# Recognition of a Rubinisphaera protein by an antibody Fv

The target was the carboxypeptidase regulatory-like domain-containing protein of Rubinisphaera brasiliensis.

Target sequence: MRVSIAAVLTAFSLFLTGCGGGGDTPDLGKVYGKVTIDGNPAASVLVTYTPAAGGRQSIGETGPDGSYQLVYSSDNMGAIIGEHNVTISSIVELDPESADTMNPGSSVPKEYLDVTKTVTVDAGSNEIDLTYP

Starting Fv, numbered sequentially along each chain: VH: EVQLQESGPSLVKPSQTLSLTCSVTGDSITKGPSSWIRKFPGNKLEYMGYIYNEDYDLYHPSLKSRISITRDTSKNQHYLQLSSVTTEDTATYYCANYGTIYWGEGTLVTVSA VL: DIVLTQSPATLSVTPGDSVSLSCRASQSVNGYLHWYQQKSHESPRLLIKYTSTLLSGIPSRFSGSGSGTDFTLSINSVETEDFGMYFCQQRHNFPYTFGGGTKLEIK

This is the structural model for those sequences.
Amino acid sequence: MRVSIAAVLTAFSLFLTGCGGGGDTPDLGKVYGKVTIDGNPAASVLVTYTPAAGGRQSIGETGPDGSYQLVYSSDNMGAIIGEHNVTISSIVELDPESADTMNPGSSVPKEYLDVTKTVTVDAGSNEIDLTYP
Amino acid sequence: EVQLQESGPSLVKPSQTLSLTCSVTGDSITKGPSSWIRKFPGNKLEYMGYIYNEDYDLYHPSLKSRISITRDTSKNQHYLQLSSVTTEDTATYYCANYGTIYWGEGTLVTVSA
Amino acid sequence: DIVLTQSPATLSVTPGDSVSLSCRASQSVNGYLHWYQQKSHESPRLLIKYTSTLLSGIPSRFSGSGSGTDFTLSINSVETEDFGMYFCQQRHNFPYTFGGGTKLEIK
């Protein structure tokens, strides 16, 4: 995964071609959990797991109860096994009358946009709750 | 005000690659996923996939062997490529941003010999 | 893939009538159910996100309800600008899928 750019592109292509249990797909752990902001479930939040050692991110969107599940690729749920840097961001929802107006309660407060949490993804299923602060 | 506009050919021959551009004005495409959706004759909608950033894209499993969604953040544009098209790919193609809140006007693409 | 079945396919009403449009999922979508309106020659417009949350600027005569696999879009006292297609979408599992639509038309 950390080899030269050309090797990474070839490995990425092989991973995509071999997705679904081939030797080219990295080992994944399934990840689910809840996002809580200031004591409340946070809906409409994008949760991004970035492997610390490099490789493809995994992303989930929180639902009405703040729950999320990570998607690695079209064929695979979860995230690469190992340490991840986790960030959250808002899905921007704009008032039809103003591009600068966001739907209240669906935004991540600015103070939490710069927060990076470090978590570990193990083989199997991982329940990882993310609480801000 | 955020506006999206699709551009590209309206007629493509079978086996060719369909290439479309989405031009976005009014806000940055880096604030969320950039998506493509198509509407077939008969009002069937299909979410084709999205690009989140240069390290993450996600495609409908039935399209994954022939679809590519990319973006150029300096031009505030994102792009759809669909290879090896058949008449079954005839549809109105929409780009969308910000959790599918903003949609382009749509562009009809006909695949015909 | 999660299949969404919308019913009825067509609903013919007179302005002022109240209506309900159904969307049924083949498996639970955990409240990740959204509603879109598409009028003739226009792009889809998001009305309701997450089952019941009305987008800003959408008239309060629109409401959404449901849970699990069964969802409803309600329009209290249909107005002439409401005629068109209505689609549900789930975003619980990728690929995200749409229902086949309900056409709301004038009687």
């Amino acid at each position: 995964m950390r080899v030269s750019i050309a090797a990474v592109l070839t490995a990425f292509s092989l991973f995509l071609t071999g997705c679904g249990g081939g030797g080219d797909t990295p080992d994944l752990g399934k990840v689910y959990g809840k996002v809580t902001i200031d004591g409340n479930p946070a809906a409409s939040v994008l949760v991004t797991y970035t492997p610390a050692a490099g490789g493809r991110q995994s992303i989930g969107e929180t639902g009405p109860d703040g729950s999320y599940q990570l998607v690695y690729s079209s064929d695979n749920m979860g995230a690469i096994i190992g340490e991840h840097n986790v960030t959250i961001s808002s899905i921007v929802e704009l008032d039809p009358e103003s591009a600068d107006t966001m739907n209240p309660g669906s935004s991540v407060p600015k103070e939490y946009l710069d927060v990076t949490k470090t978590v570990t993804v193990d083989a199997g299923s991982n329940e990882i709750d993310l609480t801000y602060p | 005000e955020v506006q999206l506009q699709e551009s590209g050919p309206s007629l493509v021959k079978p086996s060719q690659t369909l290439s479309l551009t989405c031009s976005v004005t009014g806000d940055s495409i880096t604030k969320g996923p950039s998506s493509w959706i198509r509407k077939f004759p008969g009002n069937k909608l299909e979410y084709m996939g999205y690009i989140y950033n240069e390290d993450y894209d996600l495609y409908h499993p039935s399209l994954k062997s022939r679809i590519s969604i990319t973006r150029d953040t300096s031009k505030n544009q994102h792009y759809l490529q669909l290879s090896s098209v058949t008449t079954e790919d005839t549809a109105t193609y929409y780009c969308a941003n910000y959790g599918t809140i903003y949609w382009g006007e749509g562009t009809l693409v006909t695949v015909s010999a | 893939d999660i299949v969404l079945t919308q019913s009825p396919a067509t609903l013919s009403v007179t302005p002022g009538d109240s209506v309900s449009l159904s969307c049924r999922a083949s498996q639970s979508v955990n409240g990740y159910l959204h509603w879109y309106q598409q009028k003739s020659h226009e792009s889809p417009r998001l009305l309701i996100k997450y089952t019941s949350t009305l987008l800003s600027g959408i008239p309060s005569r629109f409401s959404g309800s449901g849970s699990g696999t069964d969802f409803t879009l309600s329009i209290n006292s249909v107005e002439t600008e409401d005629f068109g297609m209505y689609f549900c979408q789930q975003r619980h599992n990728f690929p995200y899928t749409f229902g086949g639509g309900t056409k709301l038309e004038i009687k």

Every structure and every effect on binding described here came from computation rather than experiment.

## The CDR-H2 loop

The first variant, VH Y56N, was far less likely to bind than the starting Fv, by the model. VH Tyr56 had lain along target Arg56, Gln57, Ser58 and Ile59 and hydrogen-bonded to the backbone of target Val71. With asparagine, the Fv could not be placed reliably, which suggested that a short amide could not stand in for the broad ring. The starting Fv remained the parent, the best design so far.

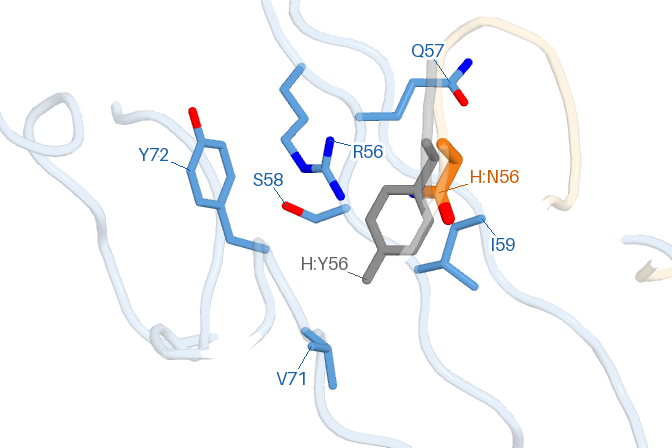
VH Y56N, with the old side chain gray, the new one orange, and target Arg56 to Ile59, Val71 and Tyr72 blue. Only one of the repeated predictions is pictured each time, with dashes for its possible hydrogen bonds; the description keeps to bonds found in a majority of the models.

With VH Y56K and VH L58V together, predicted affinity fell steeply. Lysine removed the ring, and valine shortened a leucine that had rested on target Val71 and Ser73. No dependable binding geometry emerged, and the loss could not be divided between the replacements.

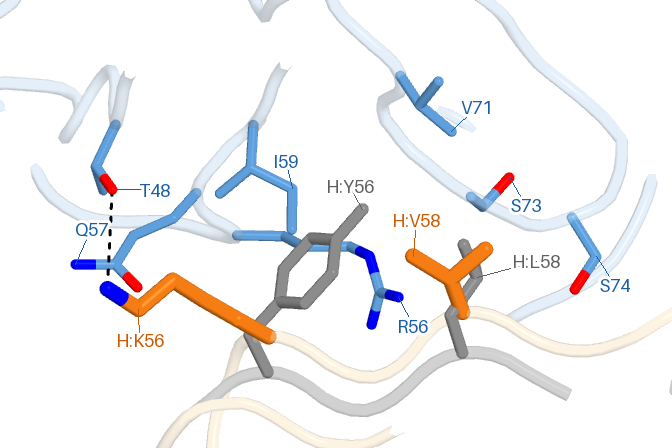
VH Y56K and L58V beside target Arg56, Gln57, Ile59, Val71 and Ser73.

VH D57N left predicted affinity about level and was not kept. The amide retained a backbone hydrogen bond to target Arg56 but gave up aspartate's salt bridge to it, so that charge pair appeared dispensable.

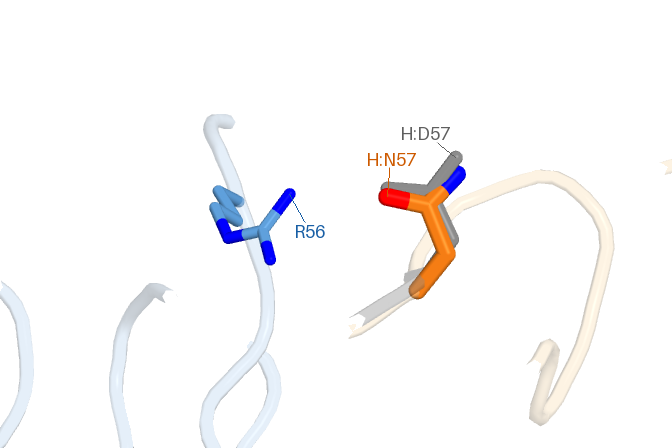
VH D57N beside target Arg56.

## CDR-L2 and CDR-H2

VL Y50D, in CDR-L2, raised predicted affinity and gave the new parent. Tyrosine had hydrogen-bonded to target Ser44 and Glu61 and covered Ser44, Gly63 and Pro64. Aspartate kept only the Ser44 bond and the Pro64 contact, while neighboring VL Lys49 gained a bond to Ser44. These contacts did not clearly explain the gain.

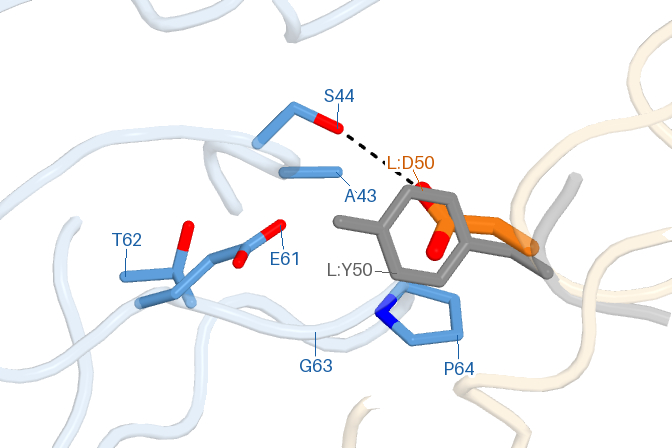
VL Y50D facing target Ser44 and Glu61 to Pro64.

Back in CDR-H2, VH L58D made binding much less likely in the model. Leucine's fit against target Val71 and Ser73 gave way to an uncertain complex. A short carboxylate, costly to strip of water, was probably a poor substitute for that nonpolar packing.

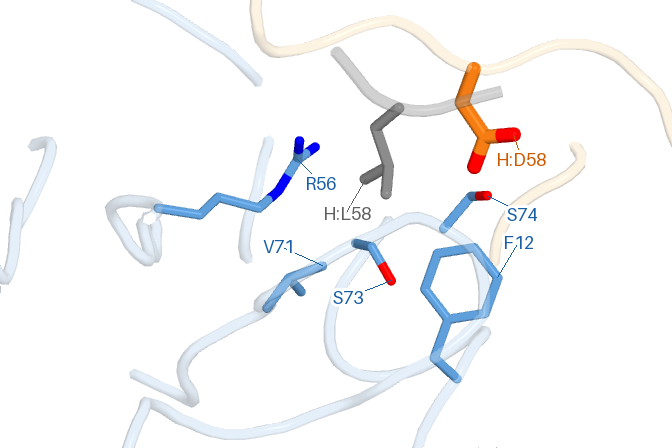
VH L58D near target Arg56, Val71, Ser73 and Ser74.

VH Y56L brought a large fall in predicted affinity, again without a reliable placement. Although hydrophobic, leucine lacked the flat face that had spanned target Arg56 to Ile59, and its side chain could form no hydrogen bond. Hydrophobicity alone seemed insufficient here.

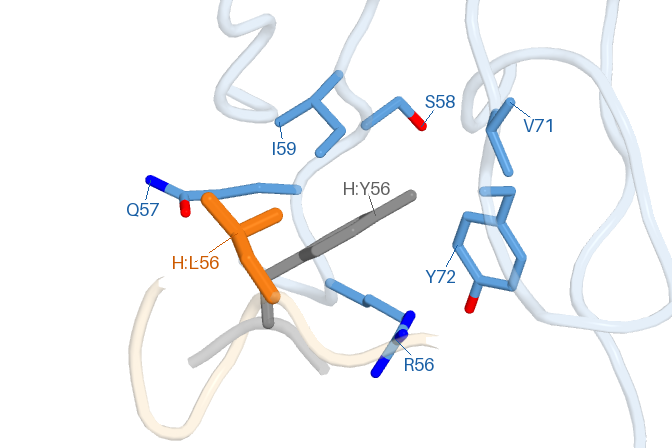
VH Y56L against target Arg56 to Ile59, Val71 and Tyr72.

## The CDR-H1 loop

Predicted affinity rose with VH S34W, and this variant became the parent. Serine had made no consistent contact, whereas tryptophan reached target Leu94. The large indole plausibly helped by covering more of that nonpolar side chain.

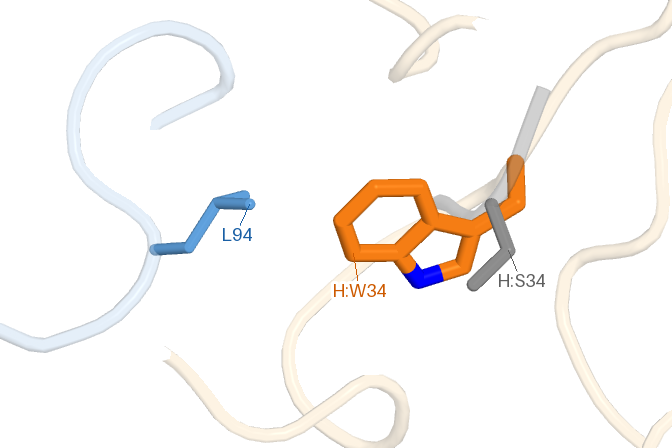
VH S34W beside target Leu94.

## VL around target Glu61

The reversion VL D50Y made little difference to predicted affinity, and aspartate stayed. In this parent aspartate had only touched target Pro64; tyrosine added hydrogen bonds to target Ser44, Glu61 and the Thr62 backbone. The extra bonds brought no evident benefit, and aspartate's earlier advantage seemed to depend on the rest of the Fv.

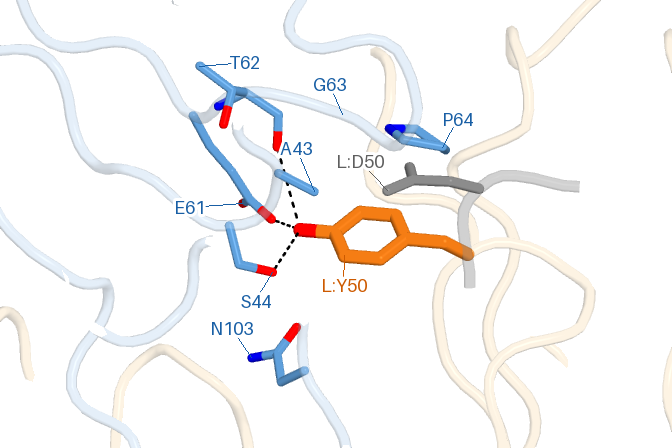
VL D50Y with target Ser44, Glu61, Thr62, Pro64 and Asn103.

When VL D50Y was paired with VL R91Y in CDR-L3, predicted affinity fell. VL Tyr50 made much the same contacts as before, but VL Tyr91 only grazed target Glu61, with which arginine had formed a salt bridge. Since D50Y alone had been neutral, the lost ion pair was the likely cause.

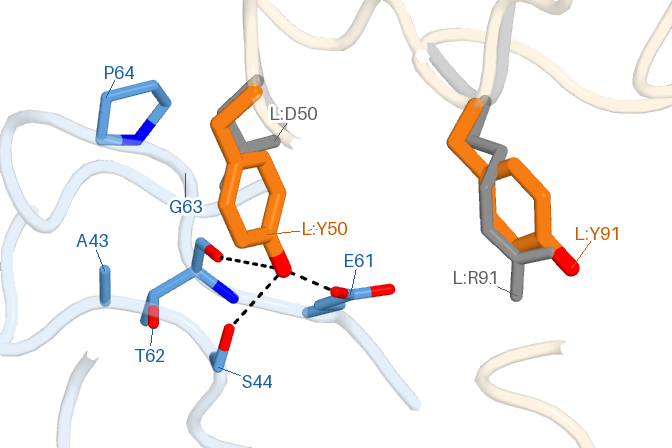
VL D50Y and R91Y near target Ser44 and Glu61 to Pro64.

## Packing across the VH loops

The variant carrying VH W34I and VH Y52T was far less likely to bind, by the model. Isoleucine lost tryptophan's contact with target Leu94. In CDR-H2, tyrosine had covered target Leu46, Thr48 and Ile59 and hydrogen-bonded to Thr48, whereas threonine offered only a bond to target Gln57. The Fv shifted, and VH Tyr56 lost its hold on target Ile59 and its bond to the Val71 backbone. Either smaller side chain could have contributed.

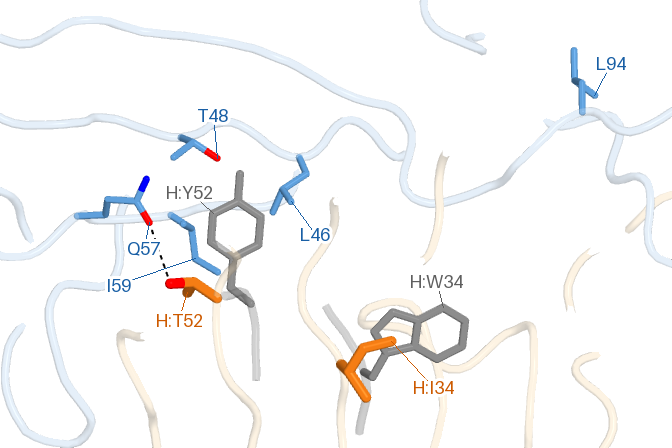
VH W34I and Y52T with target Leu46, Thr48, Gln57, Ile59 and Leu94.

Combining VH L58F with VH G99F in CDR-H3 sharply lowered predicted affinity. Leucine had fitted against target Val71, Ser73 and Ser74, and glycine had just reached target Ile91. The two new rings may have crowded the interface, but the model gave no trustworthy complex in which to check.

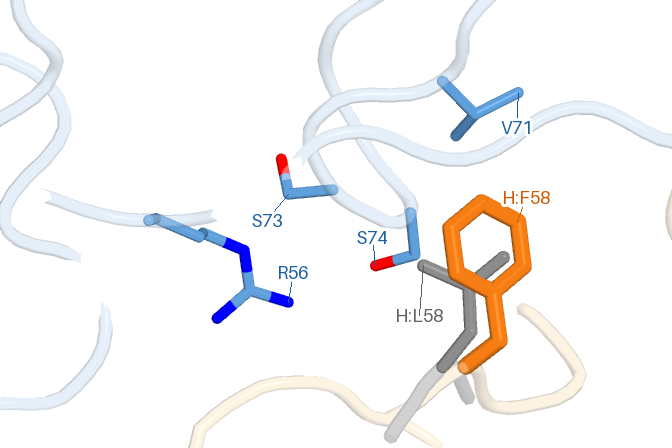
VH L58F beside target Arg56, Val71, Ser73 and Ser74.

## The VL framework and surrounding loops

With VH I101V in CDR-H3 and VL K49Y in the framework, predicted affinity rose, and both were carried forward. Valine kept isoleucine's contact with target Val92. Tyrosine exchanged lysine's salt bridge to target Glu61 for packing against target Ser44, Val92 and Ser106 and hydrogen bonds to Glu93 and Ser106. The Fv also moved, and VH Asn97 bonded to the target Ile91 backbone. Tyrosine's wider footprint offered a plausible explanation, although neither replacement was tried alone.

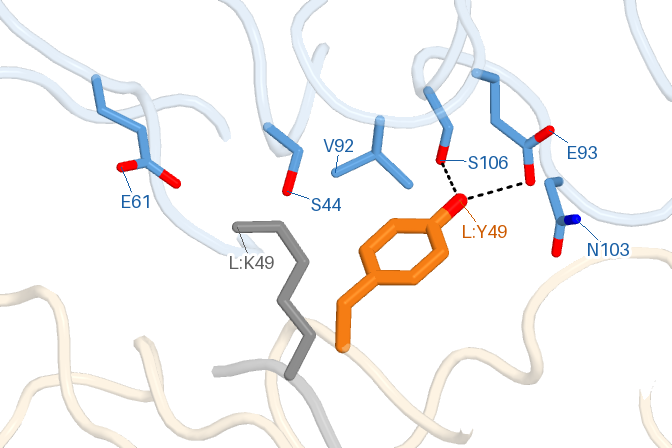
VL K49Y among target Ser44, Glu61, Val92, Glu93 and Ser106.

VH D55R in CDR-H2, together with VL H92Y in CDR-L3, made the Fv more likely to bind in the model and gave the next parent. Aspartate had scarcely met target Arg56. Arginine hydrogen-bonded to the backbone of target Pro51 and Gly55, lay against Gln57 and paired with it backbone to backbone. VL residue 92 only brushed target Gln69 before and after. Elsewhere, VH Tyr56 and Asp57 regained contacts, while VH Tyr52 and Asn97 each lost a hydrogen bond. Arginine's reach toward backbone carbonyls may have helped, but its contribution was not isolated.

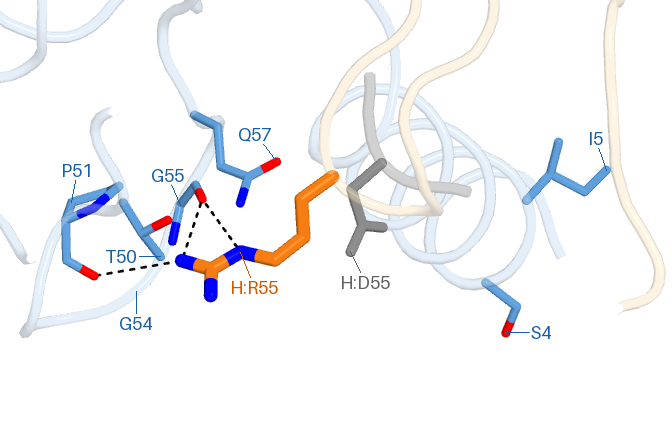
VH D55R near target Pro51, Gly54, Gly55 and Gln57.

Predicted affinity held steady with VL D50P, so the parent was retained. Proline rested on target Ala43 and Pro64, losing aspartate's bond to target Ser44 but also removing a negative charge close to target Glu61. These effects may have offset each other, although the Fv shifted and several VH contacts changed as well.

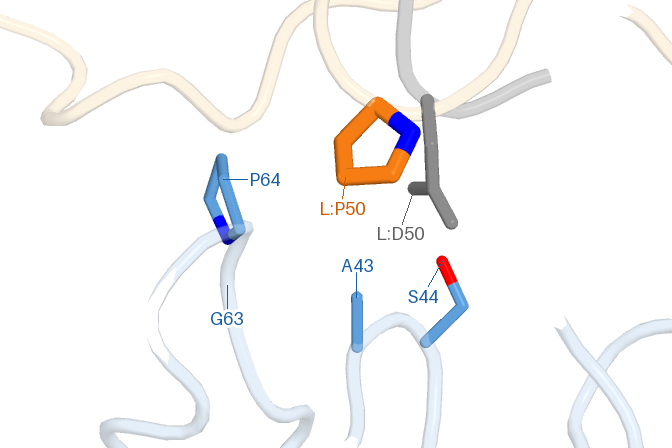
VL D50P beside target Ala43, Ser44, Gly63 and Pro64.

VL G31S in CDR-L1 and VL Y49F together caused a steep drop in predicted affinity. Serine pressed on target Pro64, which glycine had hardly touched. Phenylalanine preserved the ring's contacts with target Ser44 and Val92 but lost the hydrogen bond to Glu93. The missing hydroxyl, the loss of glycine's compactness and flexibility, or both could have been responsible.

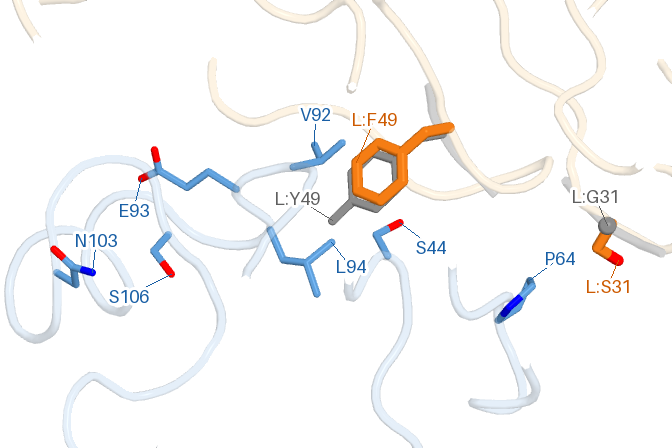
VL G31S and Y49F with target Ser44, Pro64, Val92 and Glu93.

## CDR-H2 and CDR-H3

The variant with VH Y52I and VH G99P was less likely to bind, by the model. Of tyrosine's contacts with target Leu46, Thr48, Gln57 and Ile59, isoleucine kept only the last. Proline settled against target Ile91, but adjacent VH Tyr98 lost its contact with target Leu46. Reduced aromatic coverage and a constrained CDR-H3 were both possible causes.

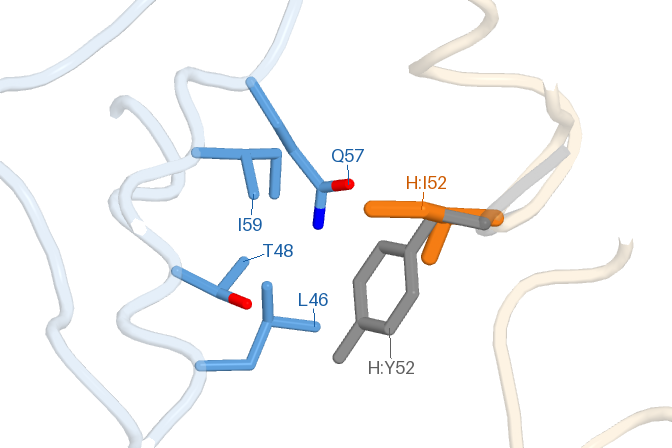
VH Y52I over target Leu46, Thr48, Gln57 and Ile59.

VH Y59F had no appreciable effect on predicted affinity and was not adopted. Both rings merely skimmed target Ser74, suggesting that this CDR-H2 hydroxyl did little at the interface.

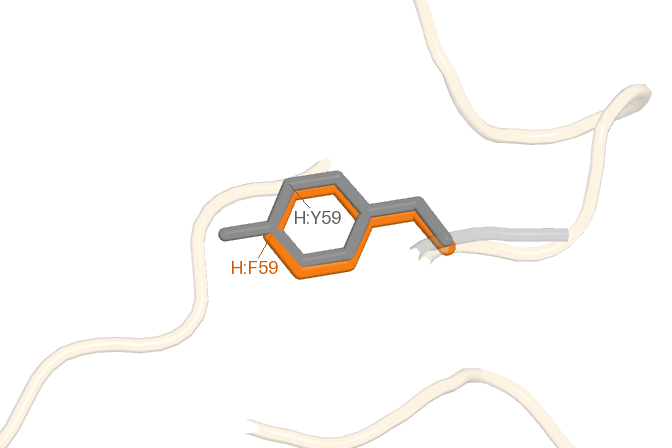
VH Y59F, with no target residue close enough to be drawn.

## The interface as a whole

The best design carried VH S34W, D55R and I101V with VL K49Y, Y50D and H92Y. Its predicted affinity was far above that of the starting Fv, and its interface was modelled with confidence.

Final Fv: VH: EVQLQESGPSLVKPSQTLSLTCSVTGDSITKGPWSWIRKFPGNKLEYMGYIYNERYDLYHPSLKSRISITRDTSKNQHYLQLSSVTTEDTATYYCANYGTVYWGEGTLVTVSA VL: DIVLTQSPATLSVTPGDSVSLSCRASQSVNGYLHWYQQKSHESPRLLIYDTSTLLSGIPSRFSGSGSGTDFTLSINSVETEDFGMYFCQQRYNFPYTFGGGTKLEIK

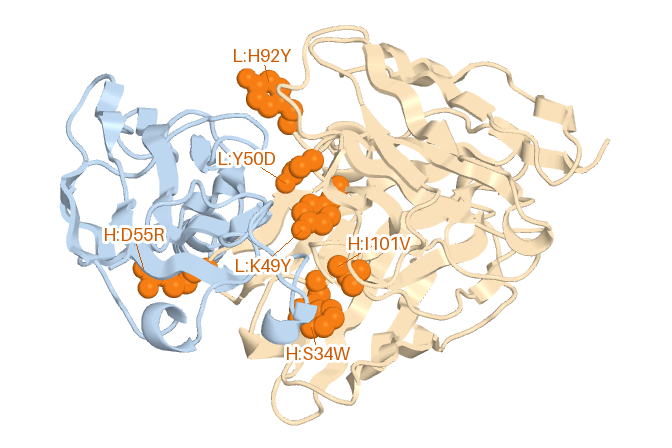
The final complex, with the target pale blue, the Fv pale orange and the side chains that differ from the start as orange spheres.

The predictions most clearly favored tyrosine at VH 56, spread along target Arg56 to Ile59, and leucine at VH 58, against target Val71. They also supported arginine at VL 91, opposite target Glu61, and tryptophan at VH 34, although its contact with target Leu94 did not persist in the final model. On the weaker evidence of paired replacements, they favored tyrosine at VH 52 over target Leu46 and Ile59, tyrosine at VL 49 beside target Val92 and Glu93, and arginine at VH 55 to reach the target backbone. VL Tyr32 and VH Tyr98 also hydrogen-bonded to target Glu61 but were never varied.

VH 57, VH 59 and VL 50 tolerated the replacements tried. The predictions disfavored nonaromatic residues at VH 56, a carboxylate at VH 58 and loss of the VL 91 salt bridge. They also went against the paired changes that shrank VH Tyr52, replaced glycine at VH 99 or VL 31, or removed the hydroxyl of VL Tyr49.